Scientist: A tryptophan sits on a strand in the site this antibody Fv faces, on a putative gamma-glutamylcyclotransferase from Mangrovibacter.

The target sequence is MAYLFVYGSLCPGEKNAGLLAQMEGLWEPACVTGHLVNAGWRTLGGYPALIPDSQGELVDGYLFSSSKLDENWAMLDDFEGADYLRVTAEVTTQQGQKICAFVYILKA

The starting design is VH: QVQLQQSGPELVRPGVSVKISCKGSGYTFTYPQTHWVKQSHAKSLEWIGVFHDFPDGTNYNQKFKGRATMTVDKSSSTAYMELARLTSEDSAIYYCARIVFQFRNKKSMDYWGQGTSVTVSS VL: DIVLTQSPASLAVSLGQRATISCRASESDPYVLELLVNWFQQKPGQPPKLLISATSKLESGVPARFIGSGSGTDFSLNIHPVEEDDTAMYFCQQKLITKSTFGGGTKLEIK

Modelled complex:
């Protein structure tokens, strides 16, 4: 099963958590190294964007996995919109597990 | 003090179902992950599945899929595992185990119930 | 699916000596960048108790004479010096967010 790292509105308890909740997946607190950029998007109703960087800061979020992820990538890609790319990054769980997970980042 | 209390021993005939409970207390974290584990006469441990109750999510060991059903009563912090169509091979001790996350300390804690003995006799 | 193979199945060790228990994984998950194992101790009539997480991290209250190590697919638990209280079953485990697998177990007896 694939893994998705989330750090914004898709997180548990956040505005759009319902999109992942419907997949009945499993969650664990996790972090990724990089930079969380706020390019004025909060003033426009947007969300912070991640720039992955192994030399960056710890960015807290959640690791999510579900057997339903593979059939829902198109829906998630449409939800994030044309300004976001789905890439892979190294994510560290709170239990120390290093996982290659998908993450949505801002297009350059 | 975190405590997981499981239901008492079960003696049942082949072909019936058993439902084991696991009640948690002594922690303030919501959204624990509850695992169920079988320990057979040979002392081997076999993972049955995991239930996550925020939002609800599950995954089952393929060997138990379709026979094991995990549920949670969130209001009482009680997890359940029902195993159907029992045979003598299902005679074992069944454990619940919970992972609880401490965000402030960035730690995780594993807690185990005392086990529930299930005996299937003809 | 990953199979964890422990060896030996049974081990008898004199007080003060070293016990070494091996755990080998059959494969790695394509999403798991670094395979980690946990080690459990189980005394008769008790549930398993986590000793070591993430291959080498000693859990709170566990004596430093328990040492976990390994990488890739090969892992070990060393107990030195062995004490009478160490008579137990020992299990390795790989745990992912979505599933868990246990080794077959090793019985340690003190002579």
């Amino acid at each position: 099963m694939a893994y998705l790292f989330v750090y914004g509105s898709l997180c548990p308890g956040e505005k759009n958590a319902g999109l992942l909740a419907q997949m009945e997946g499993l969650w664990e607190p996790a972090c990724v190294t990089g930079h969380l950029v706020n390019a004025g998007w909060r003033t426009l109703g947007g969300y912070p964007a991640l720039i992955p960087d192994s030399q960056g800061e710890l960015v807290d979020g959640y690791l999510f996995s579900s057997s339903k992820l593979d059939e829902n990538w198109a829906m998630l890609d449409d939800f994030e919109g044309a300004d976001y790319l789905r890439v892979t990054a190294e994510v560290t769980t709170q239990q120390g597990q290093k996982i290659c997970a998908f993450v949505y980042i801002l297009k350059a | 003090q975190v405590q997981l209390q499981q239901s008492g021993p079960e003696l049942v005939r082949p072909g019936v179902s058993v439902k084991i409970s696991c009640k948690g207390s002594g922690y303030t974290f919501t959204y624990p992950q509850t695992h169920w584990v079988k320990q057979s006469h040979a002392k081997s441990l076999e993972w049955i599945g995991v239930f996550h109750d925020f939002p609800d999510g599950t995954n089952y060991n393929q060997k138990f899929k379709g026979r094991a059903t995990m549920t949670v009563d969130k209001s009482s912090s009680t997890a359940y595992m029902e195993l159907a169509r029992l045979t003598s091979e299902d005679s074992a001790i069944y454990y619940c185990a919970r992972i609880v996350f401490q965000f402030r300390n960035k730690k995780s804690m594993d807690y185990w119930g005392q086990g529930t003995s299930v005996t299937v006799s003809s | 699916d990953i199979v964890l193979t422990q060896s030996p199945a049974s081990l008898a060790v004199s007080l003060g000596q070293r016990a070494t228990i091996s755990c080998r994984a059959s494969e790695s998950d394509p999403y798991v960048l670094e395979l980690l194992v946990n080690w459990f101790q189980q005394k008769p009539g008790q549930p398993p108790k986590l000793l070591i997480s993430a291959t080498s991290k000693l859990e709170s209250g566990v004596p430093a004479r328990f040492i976990g190590s390994g990488s890739g697919t090969d892992f070990s638990l060393n107990i030195h010096p062995v004490e009478e209280d160490d008579t137990a079953m020992y299990f390795c485990q790989q745990k992912l967010i979505t599933k868990s697998t246990f080794g077959g177990g090793t019985k340690l007896e003190i002579k």

Numbering sequentially along each chain, how do they meet?

Colleague: Every structure here is predicted, and every verdict on binding comes from scoring those models, not from measurement. That tryptophan, target W27, hydrogen bonds through its backbone to heavy-chain Q33 and H52. CDR-H3 covers target P29, Y62 and Q94, CDR-L1 pairs with the backbone of target K98 and C100, and CDR-L3 rests against target Y3 and L26.

Scientist: What happens with heavy-chain N59V and light-chain L96F?

Colleague: The modelled interface deteriorates sharply. Light-chain L96 lies against target Q97, while heavy-chain N59 only grazes target M1 and L26. The variant cannot be placed reliably, so its contacts offer no explanation.

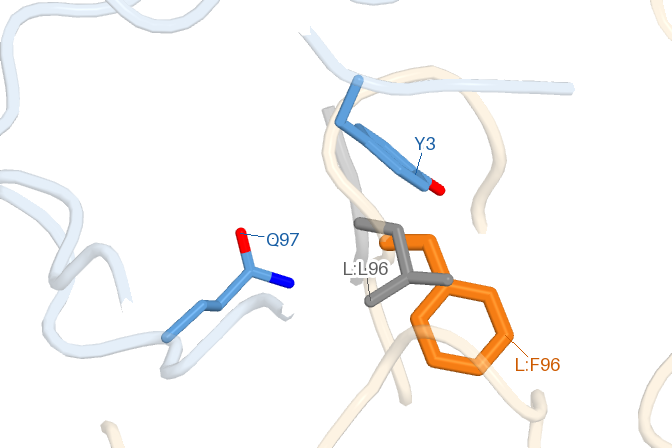
Light-chain L96F is shown near target Y3 and Q97, with the old side chain gray, the new one orange and target residues blue. In every panel, a dashed line is a polar contact in that particular model; the text goes by what most predictions agree on, which may be fewer bonds.

Scientist: And heavy-chain K107S with light-chain L96V?

Colleague: That pair is inferior by the score. Heavy-chain 107 loses its backbone hydrogen bond to target Q94, and the shorter light-chain V96 trades target Q97 for Y3. Either change could be responsible.

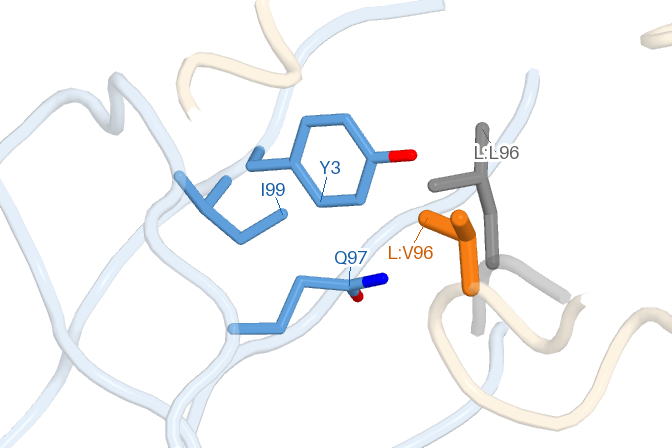
Light-chain L96V appears with target Y3, Q97 and I99.

Scientist: How about heavy-chain Q33M and G57S?

Colleague: They are strongly disfavored by the calculation, with no trustworthy pose. Methionine cannot replace glutamine's hydrogen bond to the target W27 backbone, and serine may restrict CDR-H2 where glycine skims target E24 to L26. Both explanations are inferences.

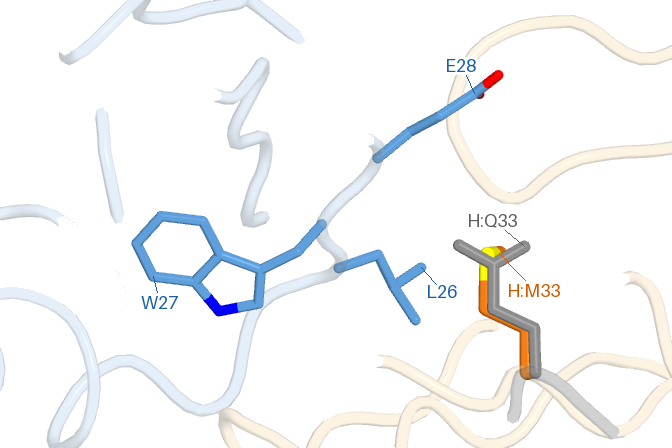
Heavy-chain Q33M is laid onto the earlier design's pose beside target L26, W27 and E28.

Scientist: What do heavy-chain T58S and light-chain K95R do?

Colleague: The modelled interface improves, making this the incumbent, the design that later mutations build on. Heavy-chain 58 keeps its backbone bond with target E24. In CDR-L3, lysine hardly reaches target Q95, whereas arginine hydrogen bonds to it. Its longer reach and extra donors plausibly help, though neither mutation is tested alone.

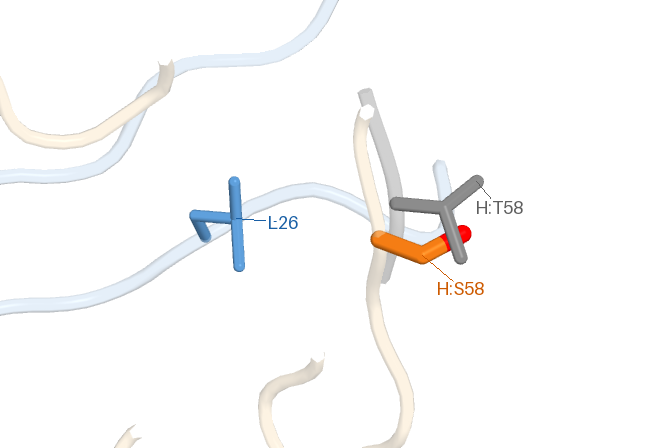
Heavy-chain T58S is drawn beside target L26.

Scientist: Next come heavy-chain S58D and N59G.

Colleague: Together they are predicted to be very harmful. The backbone bond from heavy-chain 58 to target E24 disappears, heavy-chain V50 and H52 leave target L26, and heavy-chain Q33 switches from target W27 to Q94. Aspartate may repel target E24, or glycine may loosen the loop.

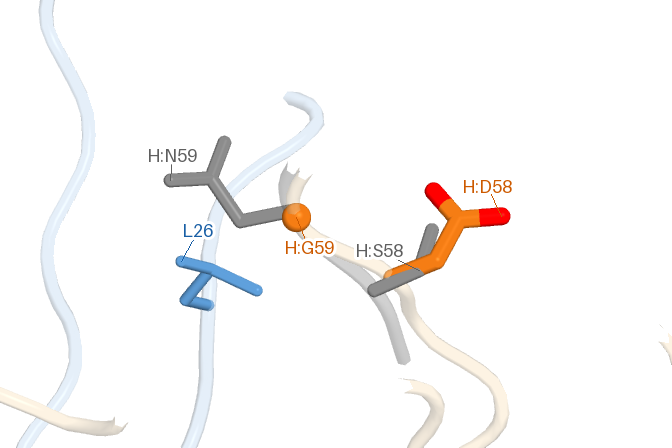
Heavy-chain S58D and N59G appear near target L26, with the old binder laid onto the new pose.

Scientist: What about heavy-chain S58L and F103R?

Colleague: This design is superior by the score and becomes the incumbent. Leucine preserves the backbone bond with target E24. In CDR-H3, arginine lies against target P29 and Y62 as phenylalanine does, and adds a hydrogen bond to that tyrosine. A long chain with a polar tip seems to suit this patch, although the leucine may share the credit.

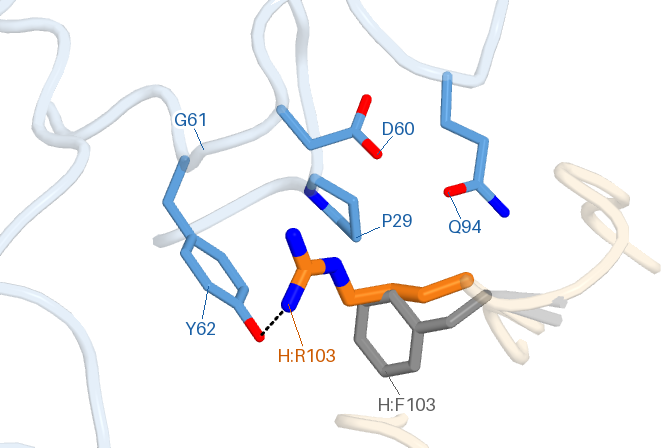
Heavy-chain F103R is shown among target P29, D60, G61, Y62 and Q94.

Scientist: How does the round with light-chain A54L and I97K go?

Colleague: The modelled interface deteriorates badly, and no dependable pose emerges. Light-chain I97 nestles against target Y3, L26 and E28, so lysine might bury a charge in partly greasy surroundings. Light-chain A54, in CDR-L2, only brushes target Q95, but leucine there could cause crowding.

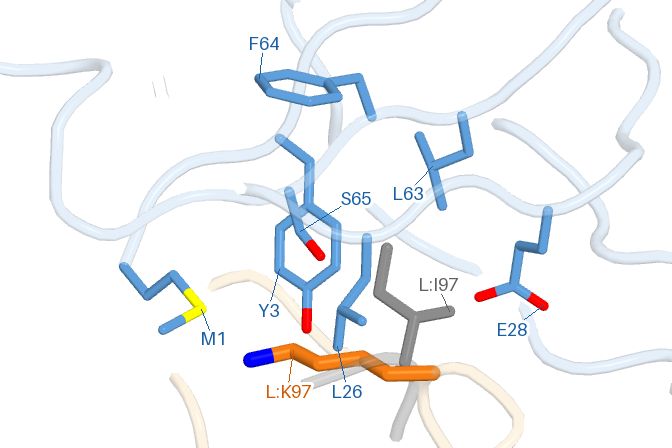
Light-chain I97K is drawn with target residues including Y3, L26, E28 and L63.

Scientist: And light-chain I97F with heavy-chain P55R?

Colleague: They are far inferior by the score, again without a reliable pose. Phenylalanine may be too bulky for the isoleucine's niche. Arginine also replaces a compact, rigid proline that contacts target P12, A21 and W27, so the blame cannot be assigned.

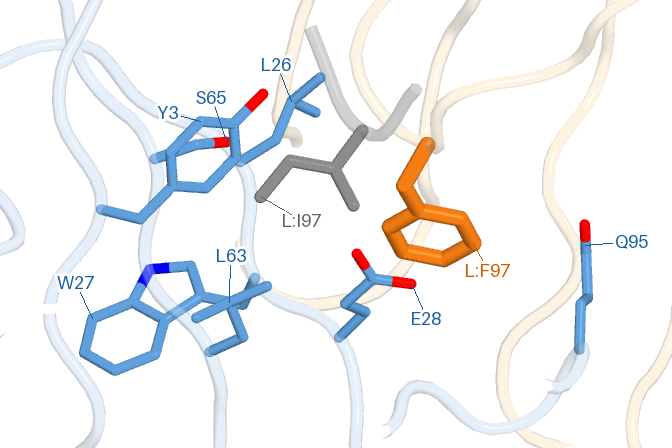
Light-chain I97F appears with target residues including Y3, L26, W27 and E28.

Scientist: What follows from heavy-chain G57L and light-chain R95N?

Colleague: The calculation disfavors them. The short asparagine loses arginine's hydrogen bond to target Q95. Leucine reaches target P12 and W27, unlike glycine, but the pose shifts and heavy-chain Q33 and V50 lose their hold on target W27 and L26. The new packing apparently fails to compensate.

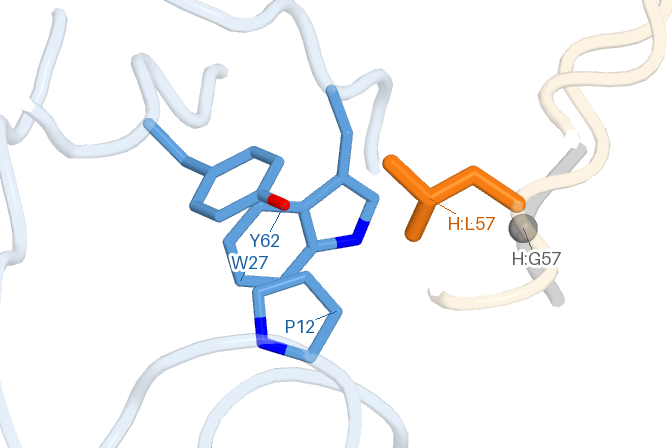
Heavy-chain G57L is shown near target P12, W27 and Y62, with the old binder laid onto the new pose.

Scientist: How do heavy-chain H52Q and light-chain L36V fare?

Colleague: The pair is predicted to be helpful, and both mutations enter the incumbent. By this stage heavy-chain H52 has lost its initial hydrogen bond to the target W27 backbone. Glutamine restores it while still contacting target L26 and W27, perhaps because its flexible amide aligns more easily. Valine retains the contacts with target G96 and Q97, and light-chain R95 gains backbone hydrogen bonds to target Q95 and Q97. Either mutation may contribute.

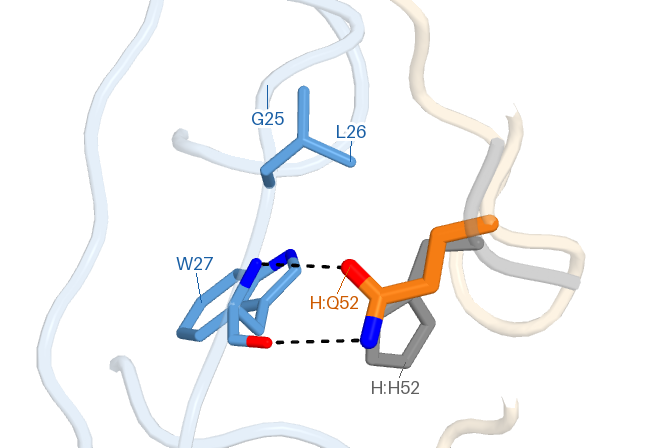
Heavy-chain H52Q is drawn beside target G25, L26 and W27.

Scientist: What of heavy-chain Y31R and light-chain E34L?

Colleague: They are predicted to be harmless but bring no gain, so the incumbent stays. Either heavy-chain residue rests on target P12, and either light-chain residue contacts target K98 and pairs with its backbone. These contacts seem to depend little on charge.

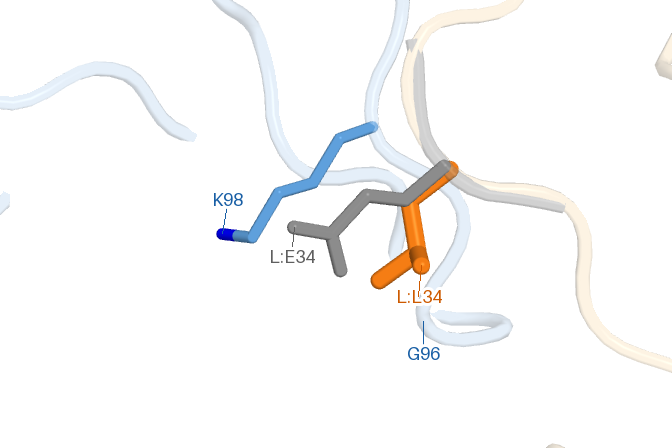
Light-chain E34L appears with target G96 and K98.

Scientist: And heavy-chain Q102D with K107S?

Colleague: The modelled interface is essentially unchanged, and neither is kept. Both positions still make backbone hydrogen bonds to target Q94, which may explain the tolerance. This hints that light-chain L96V is the costlier partner in the earlier round with heavy-chain K107S, although the background differs.

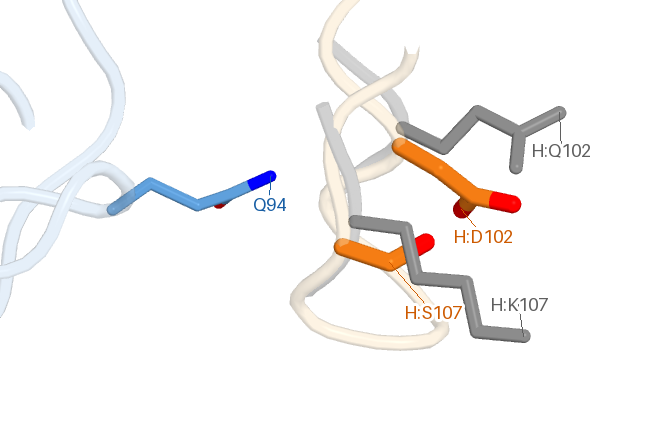
Heavy-chain Q102D and K107S are shown with target Q94.

Scientist: What happens with heavy-chain F101L and light-chain E34T?

Colleague: By the score, the result is inferior. Leucine keeps contact with target E28 and P29 but loses target Q94 and Q95, which the broader ring also spans. Threonine preserves the contacts with target K98, so losing the ring is the likelier cause.

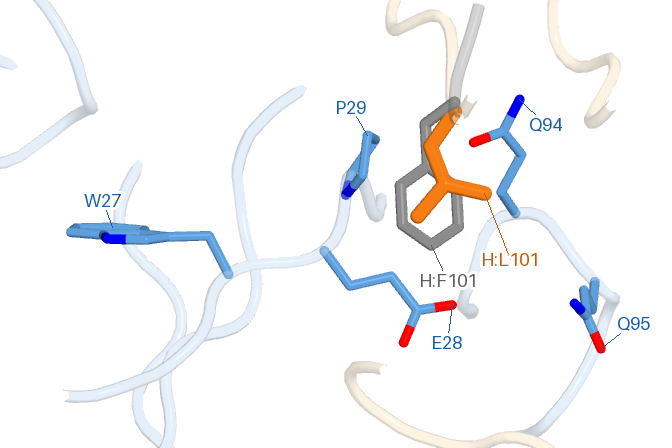
Heavy-chain F101L is drawn among target W27, E28, P29, Q94 and Q95.

Scientist: How about heavy-chain Q52L and light-chain L33P?

Colleague: They are heavily disfavored by the calculation. Proline has no backbone NH to donate, and light-chain 33 loses its bond with target K98 and its packing against target E90, K98 and I99, retaining only C100. Leucine at heavy-chain 52 gives up the hydrogen bond to target W27, and the pose shifts. Both losses probably matter.

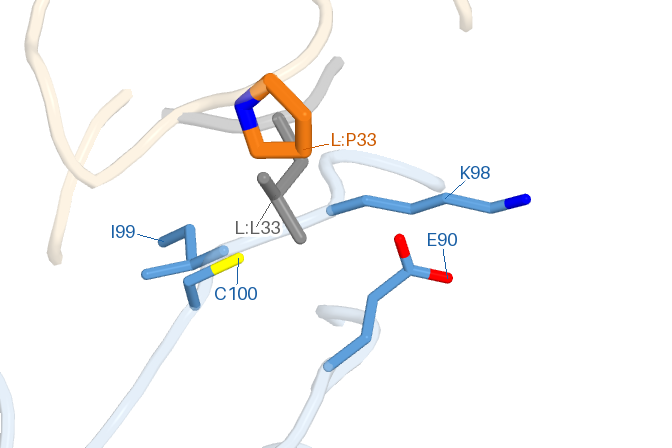
Light-chain L33P appears beside target E90, K98, I99 and C100.

Scientist: Which design comes out best overall?

Colleague: The incumbent carrying heavy-chain H52Q, T58L and F103R with light-chain L36V and K95R. It is far superior to the start by the score, with a confidently predicted interface.

Its sequence is VH: QVQLQQSGPELVRPGVSVKISCKGSGYTFTYPQTHWVKQSHAKSLEWIGVFQDFPDGLNYNQKFKGRATMTVDKSSSTAYMELARLTSEDSAIYYCARIVFQRRNKKSMDYWGQGTSVTVSS VL: DIVLTQSPASLAVSLGQRATISCRASESDPYVLELVVNWFQQKPGQPPKLLISATSKLESGVPARFIGSGSGTDFSLNIHPVEEDDTAMYFCQQRLITKSTFGGGTKLEIK

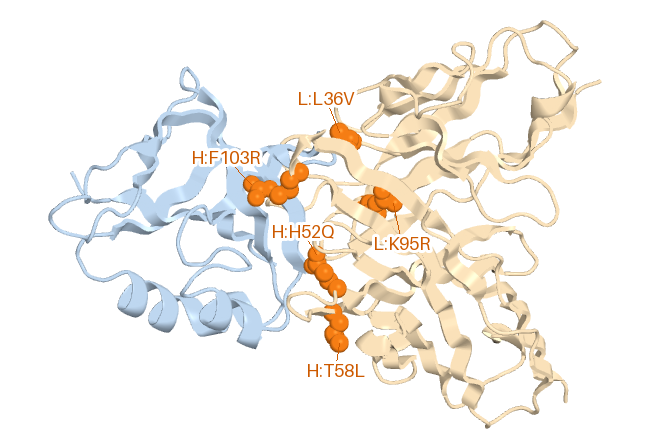
The whole final complex shows the target in pale blue and the binder in pale orange, with side chains that differ from the start as orange spheres.

Scientist: So what does this target want from a binder?

Colleague: The predictions favor holding two stretches of target backbone, though paired mutations leave individual preferences inferred. Along target E24 to W27, they favor amides at heavy-chain 33 and 52, compact nonpolar residues at heavy-chain 50 and 55, and a backbone bond from heavy-chain 58. Along target Q94 to C100, they favor backbone pairing by light-chain 31, 33 and 34, with leucine at light-chain 33 and 96 and arginine at light-chain 95.

Around these, the models prefer an aromatic ring at heavy-chain 101, arginine at heavy-chain 103 against target Y62, and isoleucine at light-chain 97. Heavy-chain 31, 102 and 107 and light-chain 34 look more permissive. The predictions argue against proline at light-chain 33, charge or extra bulk at light-chain 97, replacing heavy-chain G57, aspartate and glycine at heavy-chain 58 and 59, and nonpolar substitutes for the side chains that hydrogen bond to target W27.